# Stepwise mutation of a nanobody against histone H1

The target is histone H1 from Actinomycetota, possibly a single domain of it.

Target sequence: MTGRADEIVERLSVISDEIADLAIDSIREALRSGATARPAAEKRLTQARRAVEKAVDLLRGVEDEAANNG

Starting nanobody, with both chains numbered sequentially rather than by an antibody scheme: QVQLVESGGGLAQAGGSLRLSCAASGRITSDYLMAWFRQPPGKEREFVAAGLWGGPAKYYADSVKGRFTISRDNAKNTVYLQMNSLKPEDTAVYYCAAVDLGNDNVDPLFDYWGQGTQVTVSS

Folding the sequences together gives this model.
């Protein structure tokens, strides 16, 4: 059980980094086009990344509860 | 409120190296995007490099890719620009910039700016 949760946390952390890369790509394109405002796509991608990080935090809390019960 | 102060500029020979520092005051969270811009003499300010504070995501302008590296020191709340293989066309005032990507109410792509530090590369 705990090894499975650790594996899921690692996968979500990789996904969080990939979403960050997409947000940076959106900013890169905005910079290349001379834009001075944050793209709507970047804002949504940043929100998604933060949601994944929240899921990681919650899963680590489950592991902490399991360890304390042991 | 964040304040940014650049340092490390100066005179370099072509082919040489310089390291710029950007000391941040105030809270820099993992959602901050930190960037370097430069303004060459008589030209508009242009993007150089950017990096996310809380992760490995980075981006470089084509003109500096492979020569410049953005990095950070979390303990010192400082962002660096390592500039190698300097060319005369790198001569510019270099600016540090930042934006809190975690704040949905911030609309400018970069909200905070430093005062700039002069870099001059002689041939």
């Amino acid at each position: 059980m705990t090894g499975r949760a650790d594996e899921i946390v690692e996968r979500l952390s990789v996904i969080s980094d990939e979403i960050a890369d997409l947000a940076i790509d959106s900013i890169r394109e905005a910079l290349r086009s001379g834009a001075t405002a944050r793209p709507a796509a970047e804002k949504r991608l940043t929100q998604a990344r933060r949601a994944v990080e929240k899921a990681v935090d919650l899963l680590r809390g489950v592991e902490d509860e399991a360890a304390n019960n042991g | 409120q964040v304040q940014l102060v650049e340092s490390g500029g100066g005179l370099a020979q072509a082919g040489g190296s310089l390291r710029l520092s950007c000391a941040a005051s105030g809270r820099i969270t993992s959602d901050y995007l930190m960037a370097w811009f430069r303004q060459p003499p008589g030209k508009e300010r242009e993007f150089v490099a950017a990096g996310l504070w809380g992760g490995p995501a980075k981006y470089y302008a084509d003109s500096v890719k492979g020569r410049f590296t953005i990095s950070r020191d979390n303990a010192k709340n400082t962002v660096y620009l390592q500039m190698n293989s300097l060319k005369p066309e790198d001569t510019a005032v270099y600016y540090c910039a930042a934006v809190d990507l975690g704040n949905d109410n911030v609309d400018p792509l970069f909200d905070y700016w430093g005062q700039g530090t002069q870099v001059t590369v002689s041939s």

Every structure and every outcome below is computed, and none has been tested by experiment.

## P108->D

The P108->D variant is predicted to bind the target about as well as the best design so far, which here is the starting design. P108 sits in CDR3, where it makes only slight contact with the target's loop residues T36 and R38. D108 stays just as peripheral, adding a light touch on A37. Elsewhere, the salt bridge between the binder's D62 and the target's R32 disappears. A side chain this marginal probably has little influence either way. The starting design is kept.

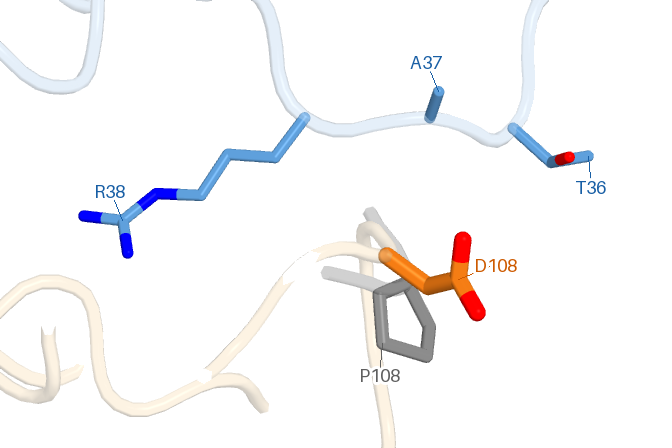
Close-up of P108->D, with the old side chain in gray, the new one in orange and target residues T36, A37 and R38 in blue. Dashes in these pictures mark polar contacts in a single prediction; the description keeps to bonds found in a majority of the models.

## D104->Q with P108->K

In the variant carrying D104->Q and P108->K, recognition of the target is predicted to be improved over the best design so far. Both positions are in CDR3. D104 has a backbone hydrogen bond to the target's K43, and its side chain both hydrogen-bonds to Q47 and rests against it. Q104 keeps the backbone bond and the contact with Q47 but loses the side-chain hydrogen bond. K108 touches T36, A37 and R38 only lightly. Two contacts appear elsewhere: L52 with R49, and F110 with L31. The step does not show which mutation matters. Both are carried forward.

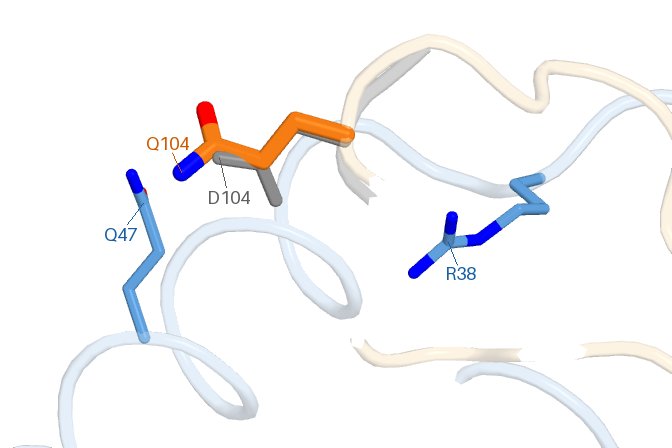
Close-up of D104->Q, with target residues R38 and Q47 drawn.

## L101->Q

Put simply, L101->Q is predicted to make this binder stick to the target much less tightly. L101, in CDR3, lies against the target's I27 and R38 and gives a backbone hydrogen bond to R38. The model does not place Q101 reliably, so its new contacts cannot be read. A likely reason for the loss is that a polar amide replaces a greasy side chain beside isoleucine. The best design so far is unchanged.

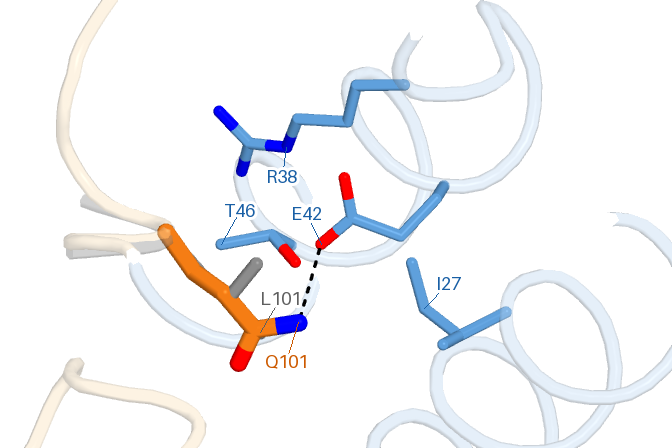
Close-up of L101->Q, with target residues I27, R38, E42 and T46 drawn.

## G102->E

The G102->E variant is predicted to bind the target far less tightly than the best design so far. G102, the next residue in CDR3, only grazes T46 and R50 on a target helix. E102 reaches over R50, where its negative charge might be expected to help. The binder's F110 loses its contact with L31, while D31 is no longer close to the like-charged E53. These changes do not account for so large a drop, and the mutation is dropped.

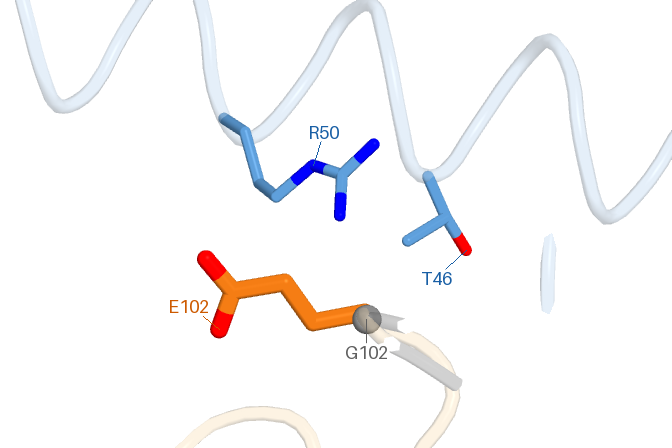
Close-up of G102->E, with target residues T46 and R50 drawn.

## L101->Q with V106->A

The variant with L101->Q and V106->A should bind the target less tightly than the best design so far, by prediction. Q101 keeps the backbone hydrogen bond to R38, but its side chain leaves I27 to hydrogen-bond with E42. A106, also in CDR3, retains the backbone hydrogen bond to R38 that V106 made. Elsewhere, L33 loses I24, D107 loses its salt bridge with K43, and L109 exchanges R38 for A30. The lost contact with I27 may contribute, but the step does not separate the two mutations. Neither is kept.

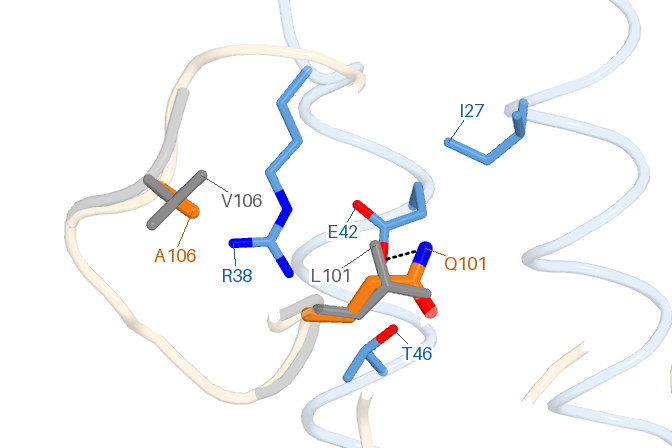
Close-up of L101->Q and V106->A, with target residues I27, R38, E42 and T46 drawn.

## Y59->D

In the Y59->D variant, recognition of the target is predicted to be improved over the best design so far. Y59, in CDR2, lies against I24 and R28 on a target helix. D59 gives up those contacts for a salt bridge with R28, although it also sits near the like-charged D25. Nearby, A57 gains contact with D21 and Y60 a backbone hydrogen bond to R28; F110 loses L31. The likeliest benefit is the pairing of an acid with arginine. D59 is carried forward.

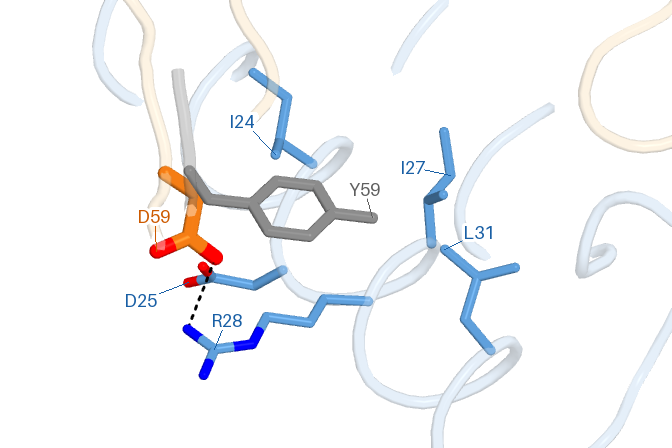
Close-up of Y59->D, with target residues I24, D25, I27, R28 and L31 drawn.

## K58->F with L101->V

Put simply, K58->F and L101->V together are predicted to make this binder stick to the target much less tightly. K58, in CDR2, only brushes D21 and I24, and F58 does no more than brush D21. V101 keeps the backbone hydrogen bond to R38 but rests on R38 instead of I27. The shorter valine may not fill the space beside I27, though the two mutations are not separated here. Neither is kept.

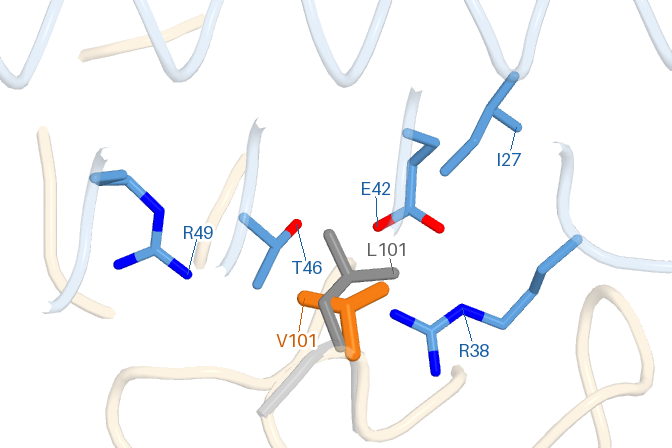
Close-up of L101->V, with target residues I27, R38, E42, T46 and R49 drawn.

## L101->Q, with D59 in place

The L101->Q variant, now built on the design containing D59, is predicted to bind the target far less tightly than the best design so far. Q101 again keeps its backbone hydrogen bond to R38 and turns from I27 to E42, where it forms a hydrogen bond, and to T46. Q104 loses both its backbone bond to K43 and its contact with Q47. The new polar contacts apparently do not repay the lost hydrophobic one. L101 stays.

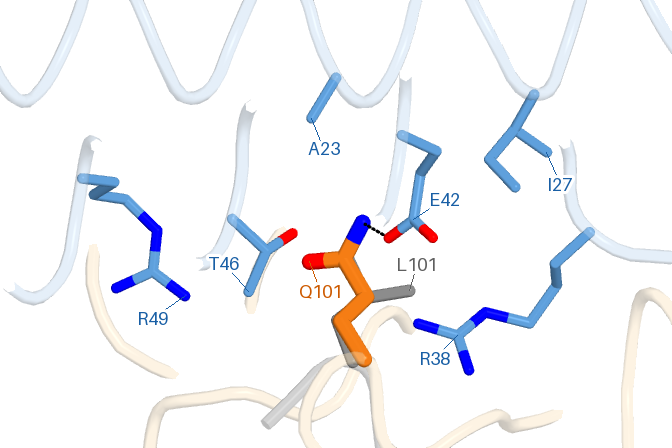
Close-up of L101->Q, with target residues A23, I27, R38, E42, T46 and R49 drawn.

## P56->G with Q104->T

The variant with P56->G and Q104->T should bind the target far less tightly than the best design so far, according to the prediction. P56, in CDR2, lies against D17, a contact that almost vanishes with G56. T104 holds the backbone hydrogen bond to K43 but no longer reaches Q47. A57 gains I24. Both new side chains are smaller and cover less of the target, which may explain the loss; the share of each is unknown. Neither is kept.

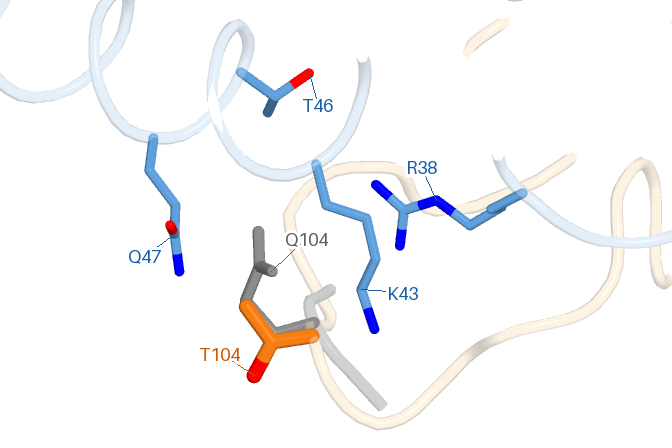
Close-up of Q104->T, with target residues R38, K43, T46 and Q47 drawn.

## L33->I

In the L33->I variant, recognition of the target is predicted to be much poorer than in the best design so far. L33, in CDR1, touches I24 and I27 on the target helix; I33 touches only I24. D31 also loses its contact with R50, while L101 gains one with E42. Leucine and isoleucine are equally greasy, so shape may matter here, but the modest change in contacts does not fully explain the size of the drop. L33 stays.

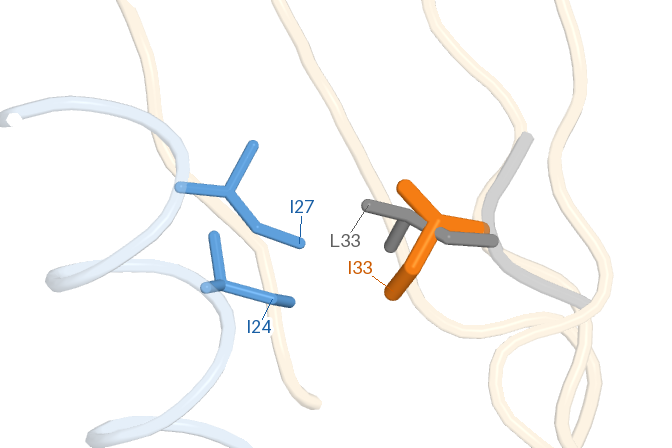
Close-up of L33->I, with target residues I24 and I27 drawn.

## Q104->Y

Put simply, Q104->Y is predicted to make this binder stick to the target just as before. Y104 keeps the backbone hydrogen bond to K43 and the contact with Q47, then adds contact with T46 and a hydrogen bond to R50. Why these additions bring no predicted gain is not clear from the contacts. Q104 stays.

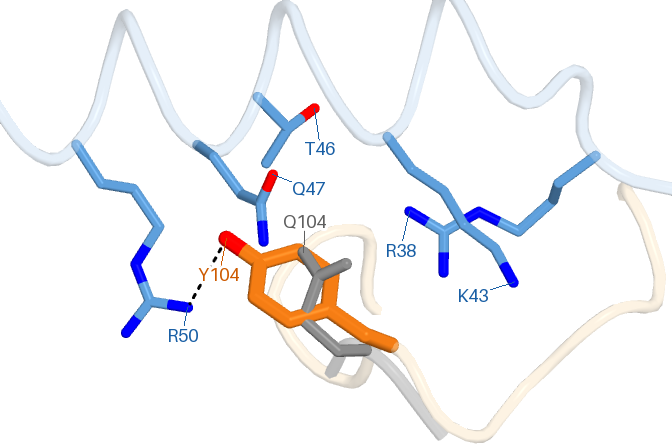
Close-up of Q104->Y, with target residues R38, K43, T46, Q47 and R50 drawn.

## A57->T

The A57->T variant is predicted to bind the target more tightly than the best design so far. A57, in CDR2, rests against A20 and D21. T57 keeps both, adds I24, and makes a side-chain hydrogen bond to the backbone of D17. L33 loses its contact with I27. Threonine's hydroxyl, on a side chain still small enough for this spot, is the probable source of the gain. T57 is carried forward.

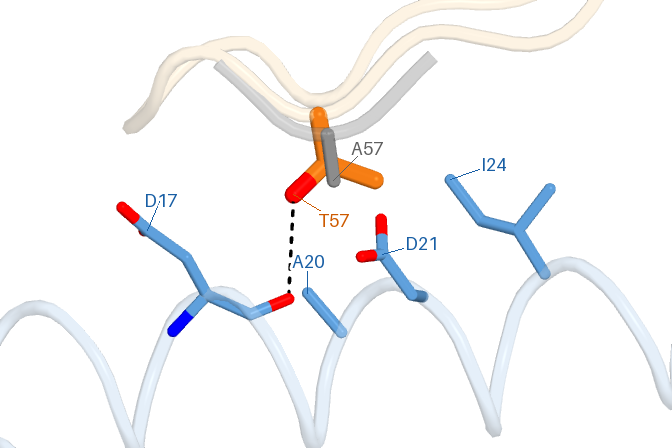
Close-up of A57->T, with target residues D17, A20, D21 and I24 drawn.

## L101->Q, with T57 in place

The L101->Q variant, now built on the design containing T57, should bind the target far less tightly than the best design so far, as predicted. Once more the backbone hydrogen bond to R38 survives, while the side chain exchanges I27 for a hydrogen bond and contact with E42. The inference is the same: glutamine is too polar to replace leucine beside I27. L101 stays.

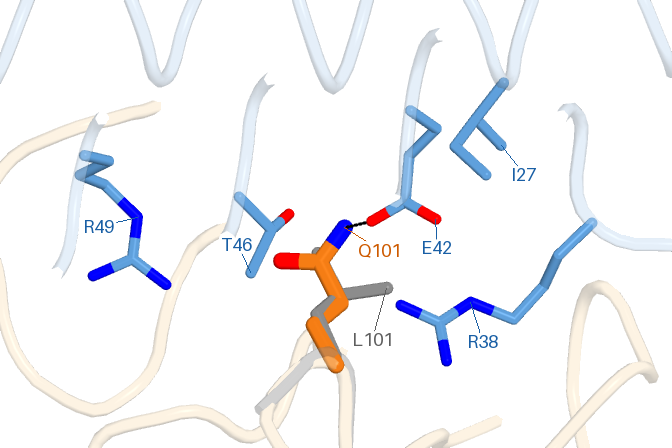
Close-up of L101->Q, with target residues I27, R38, E42, T46 and R49 drawn.

## D107->Q with K108->D

In the variant with D107->Q and K108->D, recognition of the target is predicted to equal that of the best design so far. D107, in CDR3, pairs backbone to backbone with R38 and forms a salt bridge with K43. Q107 keeps the pairing and replaces the salt bridge with a hydrogen bond. D108 remains at the edge, lightly touching T36, A37 and R38. F47 loses L31. The preserved hydrogen bonding may be why little changes. The best design so far stands.

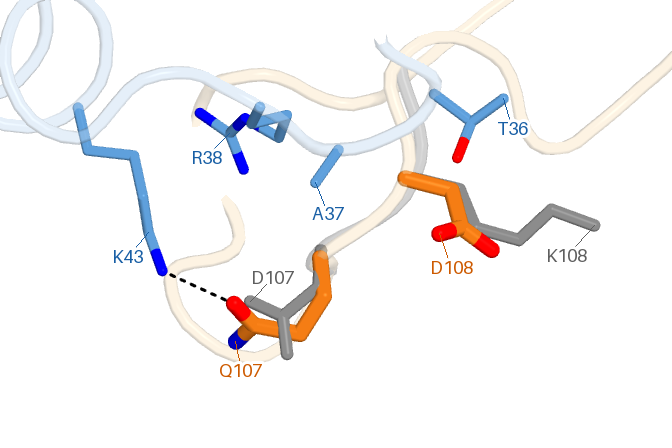
Close-up of D107->Q and K108->D, with target residues T36, A37, R38 and K43 drawn.

## Q104->D

Put simply, Q104->D is predicted to make this binder stick to the target just as before. This restores the starting residue in the newer background. D104 only grazes K43, losing the backbone hydrogen bond there and the contact with Q47, while G102 gains a backbone hydrogen bond to R50. That gain may offset part of the loss. Q104 stays.

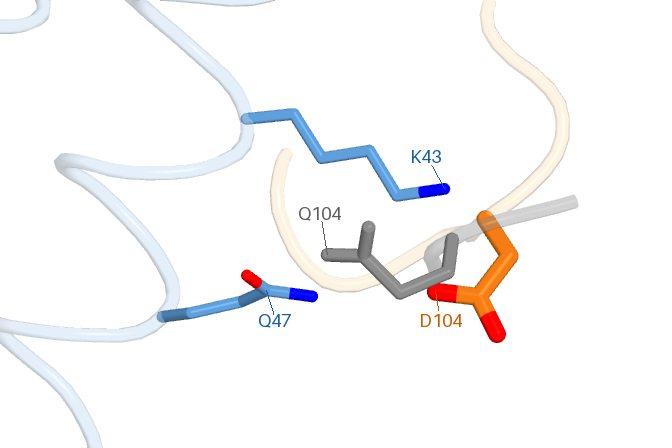
Close-up of Q104->D, with target residues K43 and Q47 drawn.

## L101->Q with Q104->D

The variant with L101->Q and Q104->D is predicted to bind the target far less tightly than the best design so far. Q101 leaves I27 for E42 and T46, D104 only skims K43, and D107 loses both its backbone pairing with R38 and its salt bridge with K43. On this same background, Q104->D alone is predicted to be neutral and L101->Q alone to be very costly, so the loss most likely follows L101->Q. Neither is kept.

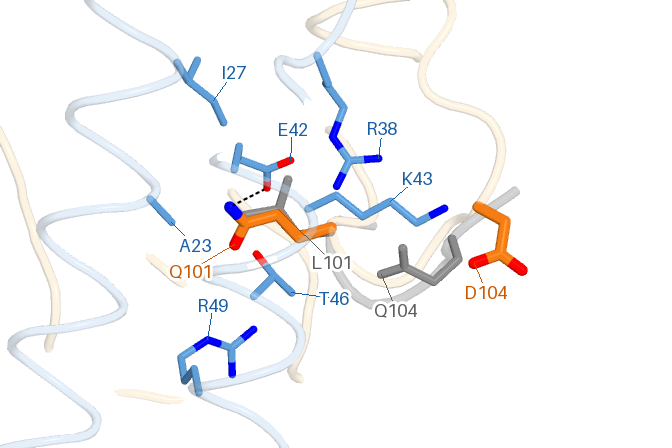
Close-up of L101->Q and Q104->D, with target residues A23, I27, R38, E42, K43, T46 and R49 drawn.

## T57->A with K108->D

The variant with T57->A and K108->D should, by prediction, bind the target less tightly than the best design so far. A57 loses the hydrogen bond to the backbone of D17 and the contact with I24, while L33 regains I27. D108 stays peripheral. The loss of threonine's hydrogen bond is a plausible cause, in keeping with the A57->T step, although K108->D is not tested alone here. Neither is kept.

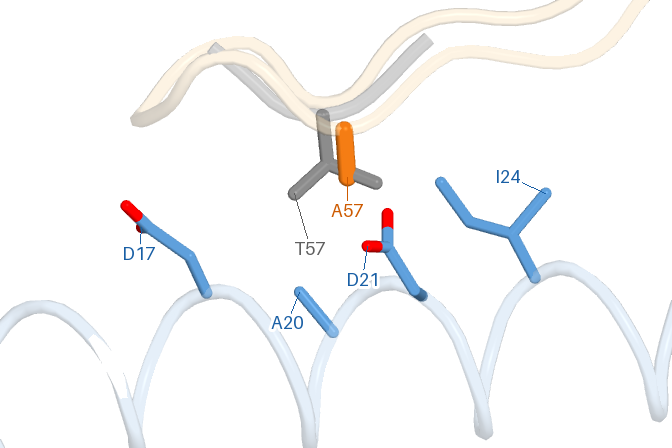
Close-up of T57->A, with target residues D17, A20, D21 and I24 drawn.

## The final design

The overall best design carries A57->T, Y59->D, D104->Q and P108->K: QVQLVESGGGLAQAGGSLRLSCAASGRITSDYLMAWFRQPPGKEREFVAAGLWGGPTKDYADSVKGRFTISRDNAKNTVYLQMNSLKPEDTAVYYCAAVDLGNQNVDKLFDYWGQGTQVTVSS

It is predicted to bind far better than the starting design, with moderate confidence in the modelled interface.

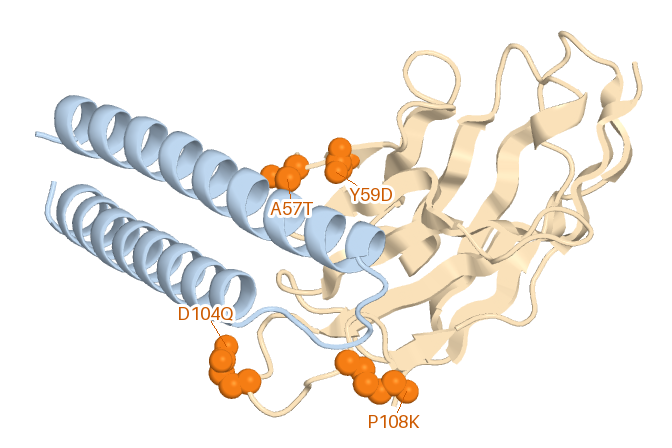
The whole final complex, with the target in pale blue, the binder in pale orange and the side chains that differ from the start as orange spheres.

## What this target wants from a binder

The predictions favor a greasy centre with polar and charged contacts around it. Position 101 carries the clearest lesson: it needs leucine, facing I27. Glutamine is predicted to be costly in every background tried, and valine fares badly too, though only alongside K58->F. Position 33 also favors leucine over isoleucine, for reasons the contacts only partly show.

In CDR2, position 57 favors a small side chain with a hydroxyl, which can reach the backbone of D17. Position 59 favors an acid that can pair with R28, even with D25 close by. Proline at 56 is best left alone, since its replacement by glycine appears only in a much weaker pair.

The rest of CDR3 is mixed. Position 104 tolerates glutamine, tyrosine and aspartate; threonine appears only in the losing pair with P56->G. Position 108 lies at the edge and seems permissive, so the gain from D104->Q with P108->K cannot be assigned to either. Position 107 appears to accept glutamine for aspartate, at least beside K108->D. Glycine at 102 should be kept: glutamate there is predicted to be very costly, despite lying against an arginine. The main thing to avoid is trading the contact with I27 for new polar contacts at E42.